Refining a nanobody against PTS sugar transporter subunit IIA

The target is PTS sugar transporter subunit IIA from unclassified Elusimicrobiota.

Target sequence: MGMKISDYLKEDIICLDLKSTSKKDVIEELGSIIKNSKEVTDYEMFISDVMEREKLSTTGVGDGVALPHARTNAVSKFVVAFGRSKKEVNFNSIDKKKVNLIFLMGTPKNETLDLYLVLLAHLTRLLRKEDFRQLLLKAERPSEVIKAFKDIEV

Starting nanobody, numbered sequentially along the chain: QVQLVESGGGLVQAGGSLRLSCAASRRISSSYAMAWFRQAPGKEREFVAKIRWSDGSTTYGDSVKGRFTISRDKGKNTVYLQMDSLKPEDTAVYYCAAGLPPDSRYFIVFIKYWGQGTQVTVSS

This is the structural model for those sequences.
């Protein structure tokens, strides 16, 4: 069975109009969207673990994309939230450019490394495609984001 | 579980050389890359060099290209960083890292293991 990002996306964890413009604030804003998910069992620990991971090295990977994430006991399953910012976010990206597309992720510490790495590798492979990033930037509704992932993951 | 232990850091004058070592506690799989990153106070951790474990192919950060050489000894599970023509701006804590897949342009988010770091100080 293949691992698809669209299997983990729901409309209520997609925000197309993030308000924040700093790394800390955008992680907290996007975190508040996923806060009530049953898979997030300790919201404060989740955000803390993401911030601690971010201190080690930026997850602003270039091309307007950031991937804040943690392996954490604060989630029971892999979780993802997607946010887009009209205002661009200062994420200290490796290419020194601002970020518009943010994927906040968590995976249980007891999950095998293979599952997490497969999902992350898959997501980053999709995000390398400029046409795909443009679909995400132009989406007007969360359902269009989900459709974009479903279409490319066929 | 893999532990990475750096050594070889210290104080050196500008123009000098140092060789860093990073020993892994277990055999490194051919699917990994090993890398060096560095972090100066108040700055983000910066990519320095990467070596694919399987075939020894290397990639360097622009600021160190031509001055630093990454190498490996598969038998000793050790990666090295030879640092020549050192400058004061090379002053940082140097971290060993390991991750997979080795070829991702986004390698920094694929790092599974970090070492504790070793201080390099280059005096003018």
């Amino acid at each position: 069975m293949g691992m698809k990002i669209s299997d983990y996306l729901k409309e209520d964890i997609i925000c197309l109009d993030l308000k924040s413009t700093s790394k800390k604030d955008v992680i907290e804003e996007l975190g508040s969207i996923i806060k009530n998910s049953k898979e997030v069992t300790d919201y404060e620990m989740f955000i803390s673990d993401v911030m601690e991971r971010e201190k080690l090295s930026t997850t602003g990977v270039g091309d307007g994309v950031a991937l804040p994430h943690a392996r954490t006991n604060a989630v029971s399953k892999f979780v993802v939230a997607f946010g887009r910012s009209k205002k661009e976010v200062n994420f200290n990206s490796i290419d020194k450019k601002k970020v518009n597309l943010i994927f906040l992720m968590g995976t249980p510490k007891n999950e095998t490394l293979d599952l997490y790495l497969v999902l992350l590798a898959h997501l980053t492979r999709l995000l390398r495609k400029e046409d795909f990033r443009q679909l995400l930037l132009k989406a007007e509704r969360p359902s269009e984001v989900i459709k974009a992932f479903k279409d490319i993951e066929v | 579980q893999v532990q990475l232990v750096e050594s070889g850091g210290g104080l050196v004058q500008a123009g000098g050389s140092l060789r860093l070592s990073c020993a892994a506690s277990r055999r490194i799989s051919s699917s990994y890359a090993m890398a060096w990153f560095r972090q100066a106070p108040g700055k983000e951790r910066e990519f320095v060099a990467k070596i694919r474990w399987s075939d020894g192919s290397t990639t360097y950060g622009d600021s160190v290209k031509g001055r630093f050489t990454i190498s490996r000894d598969k038998g000793k599970n050790t990666v090295y960083l030879q640092m020549d023509s050192l400058k004061p701006e090379d002053t940082a804590v140097y971290y060993c890292a390991a991750g997979l897949p080795p070829d991702s342009r986004y390698f920094i988010v694929f790092i599974k293991y970090w070492g504790q770091g070793t201080q390099v100080t280059v005096s003018s």

All complexes here are computed models, and the binding outcomes drawn from them are predictions, not measurements.

The first variant has glutamine in place of Ile108, in the binder's CDR3 loop, and its affinity is estimated to be close to that of the starting design. Isoleucine rests against the target's Ser57 and forms a backbone hydrogen bond to its Arg53. Glutamine gives up the packing but keeps the bond, which suggests that touching Ser57 matters little here. The starting design remains the current lead.

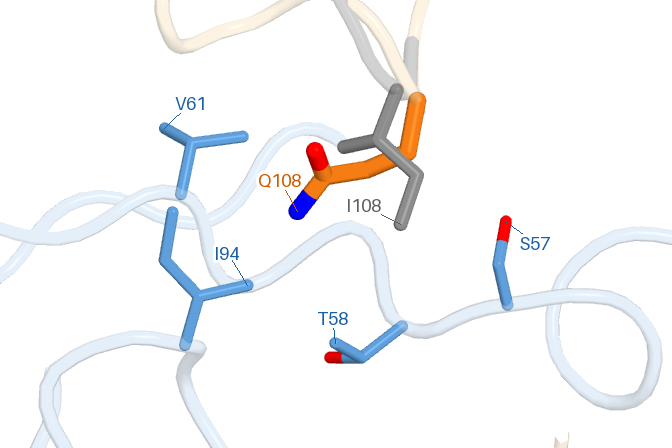
Glutamine in place of Ile108 near target Ser57, Thr58, Val61 and Ile94, with the old side chain gray, the new one orange and target residues blue. Each close-up shows one of several predicted models, with close polar atoms joined by dashes; the discussion ignores those that don't recur across predictions.

Glutamine in place of Arg105, also in CDR3, is worth a look, because it is predicted to leave binding about where it is. Arginine makes a salt bridge with target Asp63 but also brings its positive charge close to target Arg128. Neutral glutamine removes both effects, which may cancel, and still lies against Arg128. Binder Pro101 also picks up a contact with target Ala121. The change is not kept.

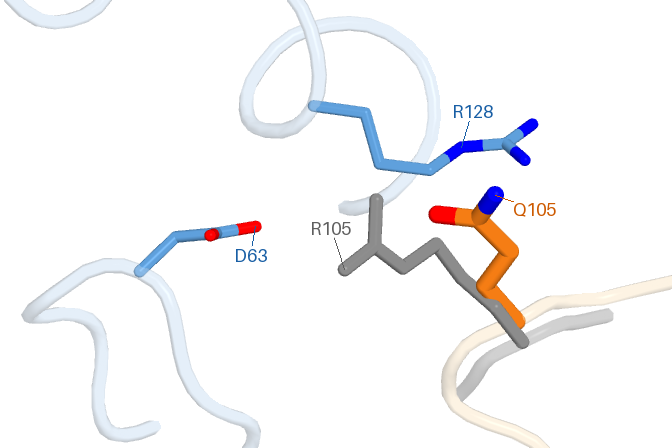
Glutamine in place of Arg105, with target Asp63 and Arg128.

For the binder carrying leucine in place of Tyr106 in CDR3, the modelled association is disfavored relative to the current lead. Tyrosine lies against target Val61, Thr124 and Arg128, spanning a loop and a helix. The leucine variant cannot be placed reliably, so its contacts are unknown, but a smaller, branched side chain may be unable to cover the same surface. Tyrosine stays.

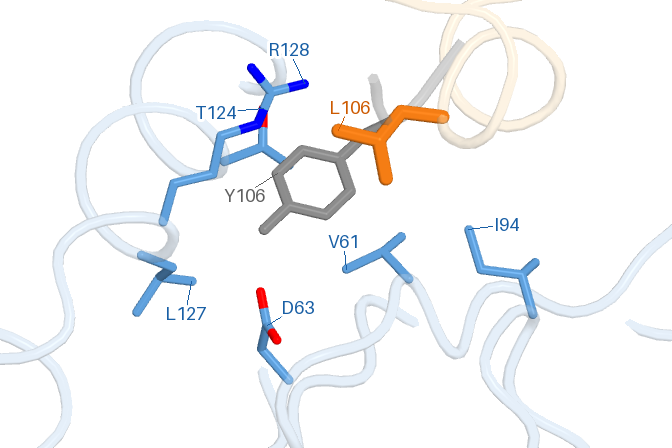
Leucine in place of Tyr106, with target residues including Val61, Thr124 and Arg128.

With tyrosine in place of Phe110 in CDR3, the tentative prediction is reduced binding. Phenylalanine sits on a largely nonpolar helical patch formed by target Leu120, Ala121 and Thr124. No dependable structure emerges for the variant, though the cost of taking a hydroxyl group out of water is a plausible cause. Phenylalanine is retained.

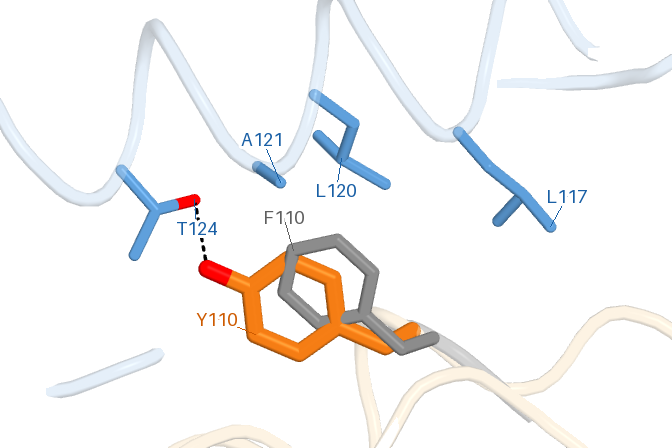
Tyrosine in place of Phe110, with target Leu117, Leu120, Ala121 and Thr124.

By the model's reckoning, the variant with aspartate in place of Ser104 and glutamine in place of Arg105 is a stronger binder than the current lead. Neither serine nor aspartate at CDR3 position 104 holds a steady contact with the target. Gln105, however, trades arginine's mixed charge interactions for hydrogen bonds to target Asp63 and the backbone of target Val61. Binder Asp103 gains a salt bridge with target Arg128, while binder Leu100 loosens from target Leu117.

Since glutamine alone makes no clear difference, the aspartate appears to matter, by itself or in combination. It may shift the loop or make its charge better suited to Arg128. Both changes are carried forward.

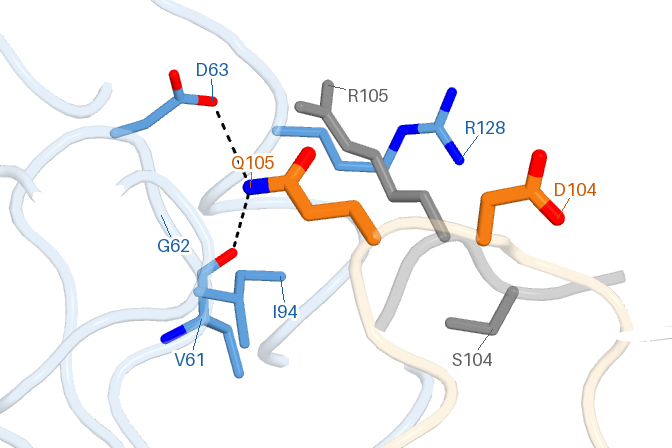
Aspartate in place of Ser104 and glutamine in place of Arg105, with target residues including Val61, Asp63 and Arg128.

The variant with tryptophan in place of Leu100 in CDR3 is compared with the current lead, and its predicted binding is judged better. Leucine only grazes target Leu117, whereas tryptophan settles against both Leu117 and Ala121. The broad indole ring seems to reach nonpolar helix surface that leucine leaves uncovered. This variant becomes the current lead.

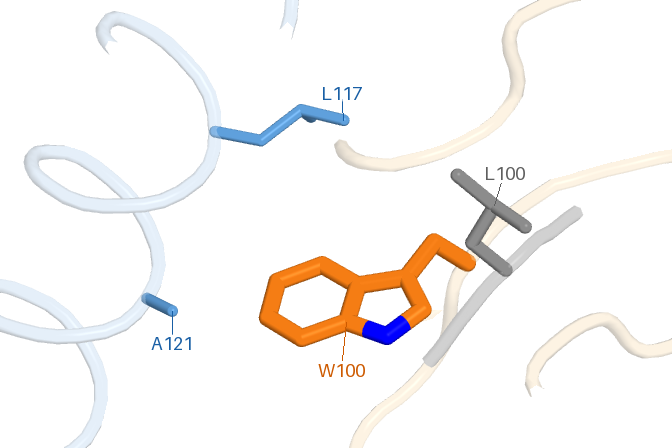
Tryptophan in place of Leu100, with target Leu117 and Ala121.

With tyrosine in place of Phe110 in this new background, affinity is estimated to be lower than that of the current lead. The ring still meets target Leu120, Ala121 and Thr124, and adds a hydrogen bond to Thr124, but loses target Leu117. Binder Trp100 also comes off target Ala121, and binder Lys112 ends up near the like charge of target Arg71. The new hydrogen bond apparently does not repay these disturbances, and the change is dropped.

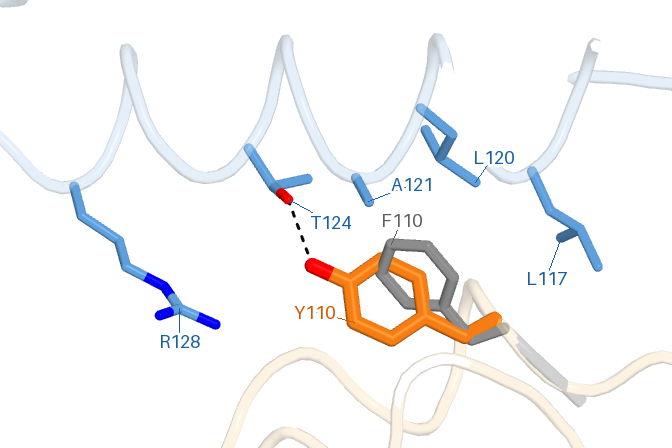
Tyrosine in place of Phe110, with target Leu117, Leu120, Ala121, Thr124 and Arg128.

Asparagine in place of Gln105 is worth a look, because it is predicted to impair binding. Glutamine's hydrogen bonds to target Asp63 and the Val61 backbone give way to simple contact with target Ile94. Asparagine carries the same amide on a chain one carbon shorter, so reach is the likely problem. A new salt bridge between binder Lys112 and target Asp114 does not rescue the variant, and glutamine stays.

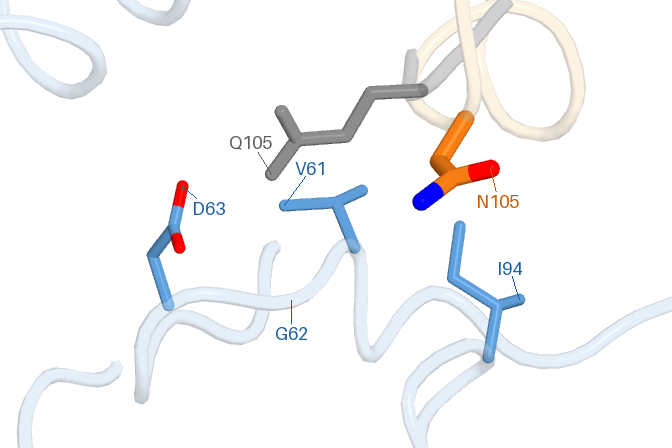
Asparagine in place of Gln105, with target Val61, Gly62, Asp63 and Ile94.

For the binder carrying asparagine in place of Asp103 and arginine in place of Tyr106, both in CDR3, the computed association is strongly disfavored relative to the current lead. The changes remove the charge that pairs with target Arg128 and the ring that covers target Val61 and Thr124. The variant has no trustworthy bound arrangement, and either change could be responsible. Neither is kept.

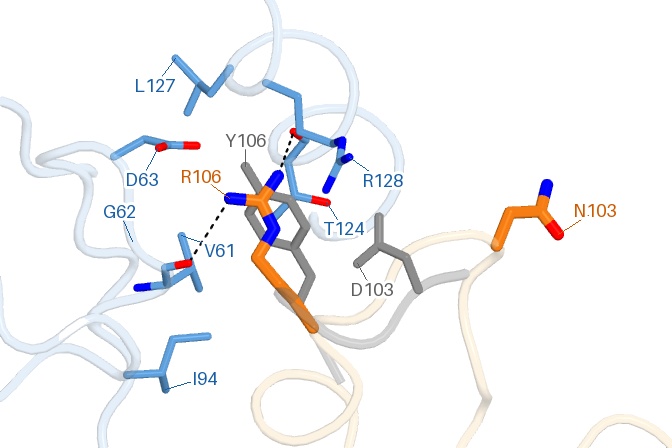
Asparagine in place of Asp103 and arginine in place of Tyr106, with target residues including Val61, Asp63, Thr124 and Arg128.

With leucine in place of both Gln105 and Ile108, the tentative prediction is greatly reduced binding. Leu105 has no polar side chain to bond with target Asp63 or the Val61 backbone, and merely brushes target Val61 and Ile94. Leu108 keeps the backbone bond to target Arg53 but moves from Ser57 to Ile94, and binder Val109 loses target Thr59. The missing hydrogen bonds probably contribute, though this variant cannot separate the two changes. The current lead stands.

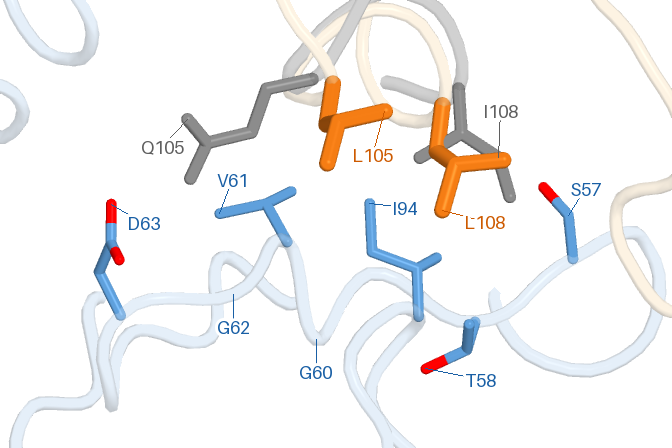
Leucine in place of both Gln105 and Ile108, with target residues including Ser57, Val61, Asp63 and Ile94.

By the model's reckoning, the variant with only leucine in place of Ile108 is a weaker binder than the current lead. Again the bond to target Arg53 survives while the side chain swaps Ser57 for Ile94. Because glutamine loses Ser57 at no evident cost, leucine's branching may be the issue more than that lost contact. The drop is smaller than for the double change, implying that Leu105 adds its own penalty. Isoleucine stays.

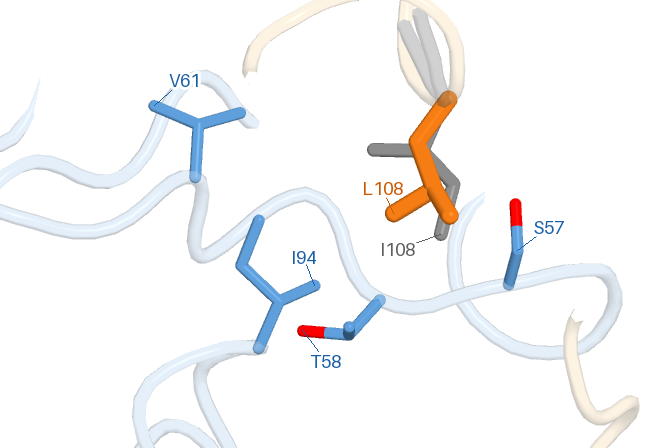
Leucine in place of Ile108, with target Ser57, Thr58, Val61 and Ile94.

The variant with histidine in place of Tyr106 is set against the current lead, and its predicted binding is judged far worse. Tyrosine's contacts with target Val61 and Thr124 have no reliable counterpart, since the variant's placement is uncertain. A smaller, more polar ring seems a poor substitute despite being aromatic. The change is discarded.

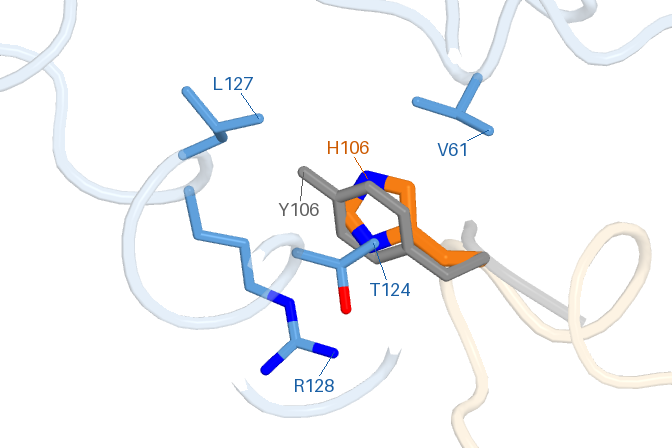
Histidine in place of Tyr106, with target Val61, Thr124, Leu127 and Arg128.

With glutamine in place of Lys112 in CDR3, affinity is estimated to be close to that of the current lead. Lysine leans on target Leu113, and glutamine keeps that contact while adding target Leu117. The positive charge therefore looks dispensable, and the extra contact brings no clear benefit. The current lead keeps its lysine.

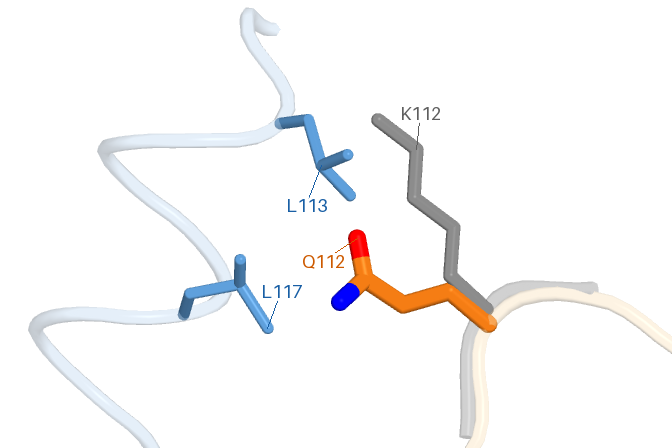
Glutamine in place of Lys112, with target Leu113 and Leu117.

Threonine in place of Tyr106 is worth a look, because it is expected to impair binding severely. Threonine retains a hydroxyl group but is probably too short to bridge target Val61 and Thr124 as tyrosine does. The modelled complex is too uncertain to confirm this, although the leucine and histidine results point the same way. Tyrosine is kept.

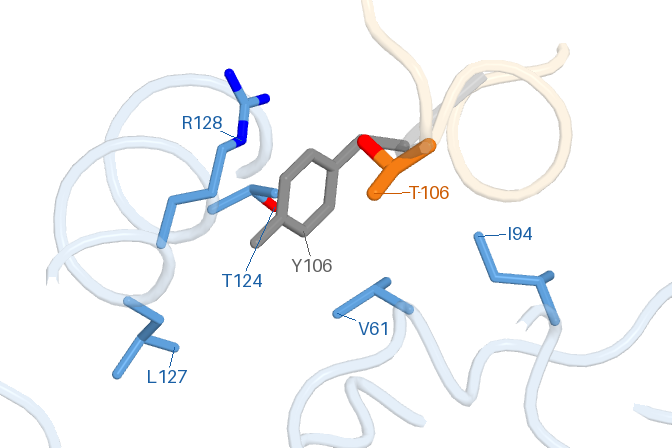
Threonine in place of Tyr106, with target residues including Val61, Thr124 and Arg128.

For the binder carrying aspartate in place of Pro101 in CDR3, the predicted association is strongly favored over the current lead. Neither residue makes lasting contact with the target. In the binder's framework, Trp114 gains packing against target Leu56, while Arg45 loses its hydrogen bond to that residue's backbone. These contacts do not explain so large a gain. Replacing a rigid proline may let the loop settle differently, or the added negative charge may help. This variant becomes the current lead.

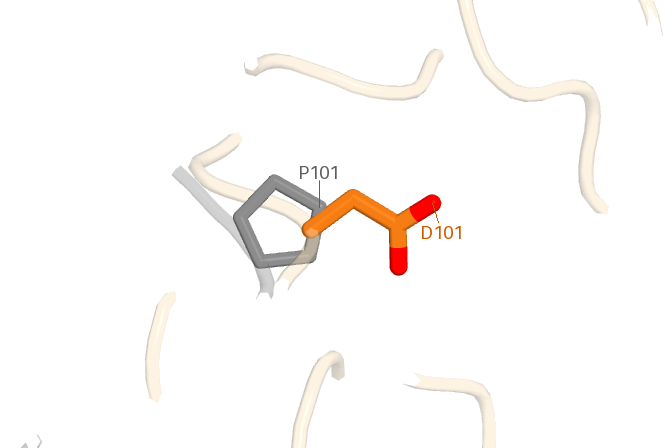
Aspartate in place of Pro101, with no target residue near enough to be drawn.

With asparagine in place of Ile108, the tentative prediction is essentially unchanged binding. In the current lead, isoleucine touches target Ser57, Thr58 and Ile94. Asparagine keeps Ser57 and the backbone bond to target Arg53, and exchanges the remaining packing for a hydrogen bond to the Thr58 backbone. Binder Gln105 also gains packing against target Val61. The trade appears even, and isoleucine stays.

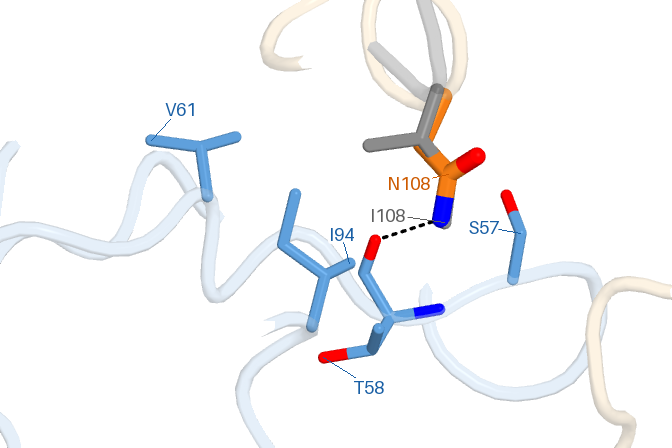
Asparagine in place of Ile108, with target Ser57, Thr58, Val61 and Ile94.

By the model's reckoning, the variant with asparagine in place of Pro102 and arginine in place of Tyr106 is a far weaker binder than the current lead. CDR3 position 102 only skims the target, at Arg128 before and Ala121 after. Arg106 keeps tyrosine's contacts with target Val61 and Thr124, and adds a salt bridge to Asp63 and a hydrogen bond to the Val61 backbone. However, it loses the packing against target Leu67 and Arg128 and puts a like charge beside the latter.

Further away, the binder's framework Glu44 loses its hold on target Lys23 and Asn92, and new contacts from binder Arg45, Trp100 and Val109 do not compensate. Neither change is isolated, but the result fits the other replacements of Tyr106. Both are dropped.

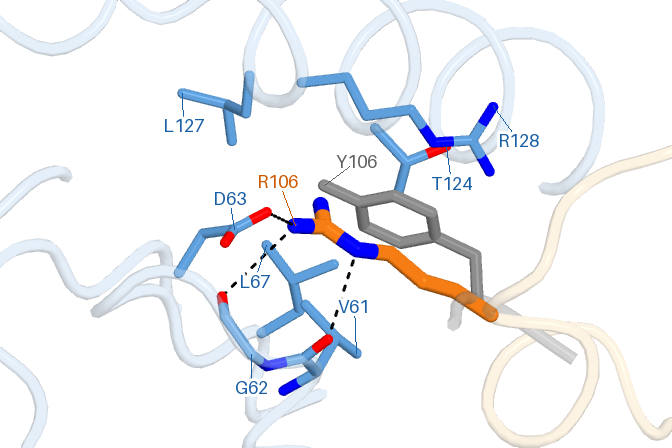
Arginine in place of Tyr106, with target residues including Val61, Asp63, Leu67, Thr124 and Arg128.

The variant with arginine in place of Ile108 is weighed against the current lead, and its predicted binding is judged worse. Arginine preserves the bond to target Arg53 and the contacts with Ser57 and Ile94, but leaves Thr58, while binder Val109 loses target Thr59. A long, charged side chain may disturb the fit along this target loop. The change is not adopted.

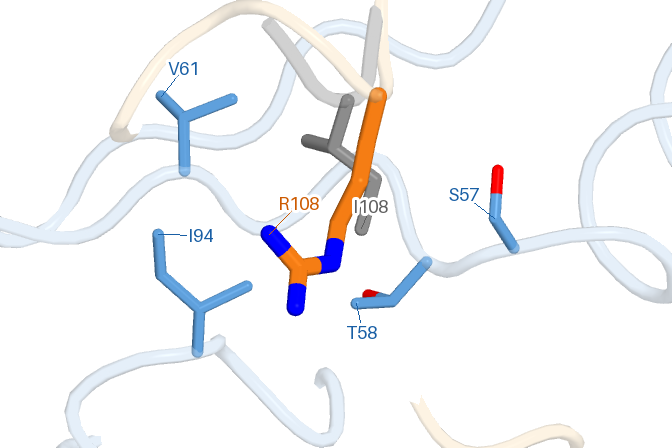
Arginine in place of Ile108, with target Ser57, Thr58, Val61 and Ile94.

The best design overall has tryptophan in place of Leu100, aspartate in place of both Pro101 and Ser104, and glutamine in place of Arg105. It is predicted to bind far better than the starting nanobody, and its interface is modelled with confidence.

Final sequence: QVQLVESGGGLVQAGGSLRLSCAASRRISSSYAMAWFRQAPGKEREFVAKIRWSDGSTTYGDSVKGRFTISRDKGKNTVYLQMDSLKPEDTAVYYCAAGWDPDDQYFIVFIKYWGQGTQVTVSS

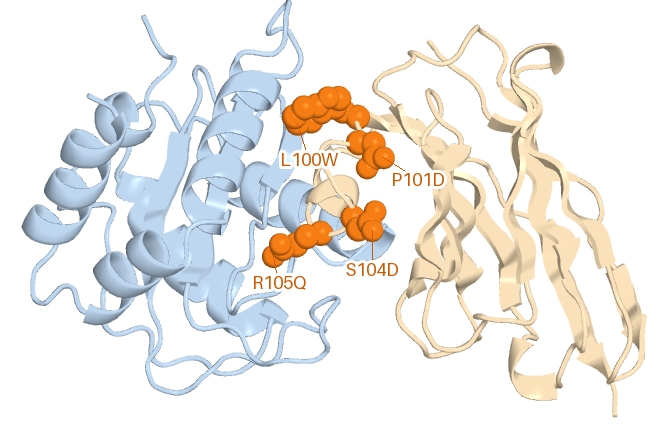
The whole final complex, with the target pale blue, the binder pale orange and the side chains that differ from the start as orange spheres.

Against this target, the predictions favor a CDR3 that lays large aromatic side chains along the helix running through target Leu117 to Arg128. Binder Trp100 meets Ala121, Phe110 covers Leu117, Leu120, Ala121 and Thr124, and Tyr106 links Thr124 and Arg128 to Val61 and Leu67. Beside them, the favored design has a neutral amide at binder position 105, long enough to bond with target Asp63 and the Val61 backbone, and an acidic residue at 103 facing target Arg128. Aspartates at binder positions 101 and 104 appear to help indirectly.

Binder position 108 keeps its backbone bond to target Arg53 with every side chain tried, and accepts isoleucine, glutamine or asparagine in the backgrounds tested, while 112 accepts lysine or glutamine. Binder Val109 and the framework residues Glu44, Arg45 and Trp114 complete the modelled interface, though their preferences are untested. The predictions argue against replacing Tyr106, adding a hydroxyl to Phe110, shortening Gln105 or making it nonpolar, and putting leucine or arginine at 108.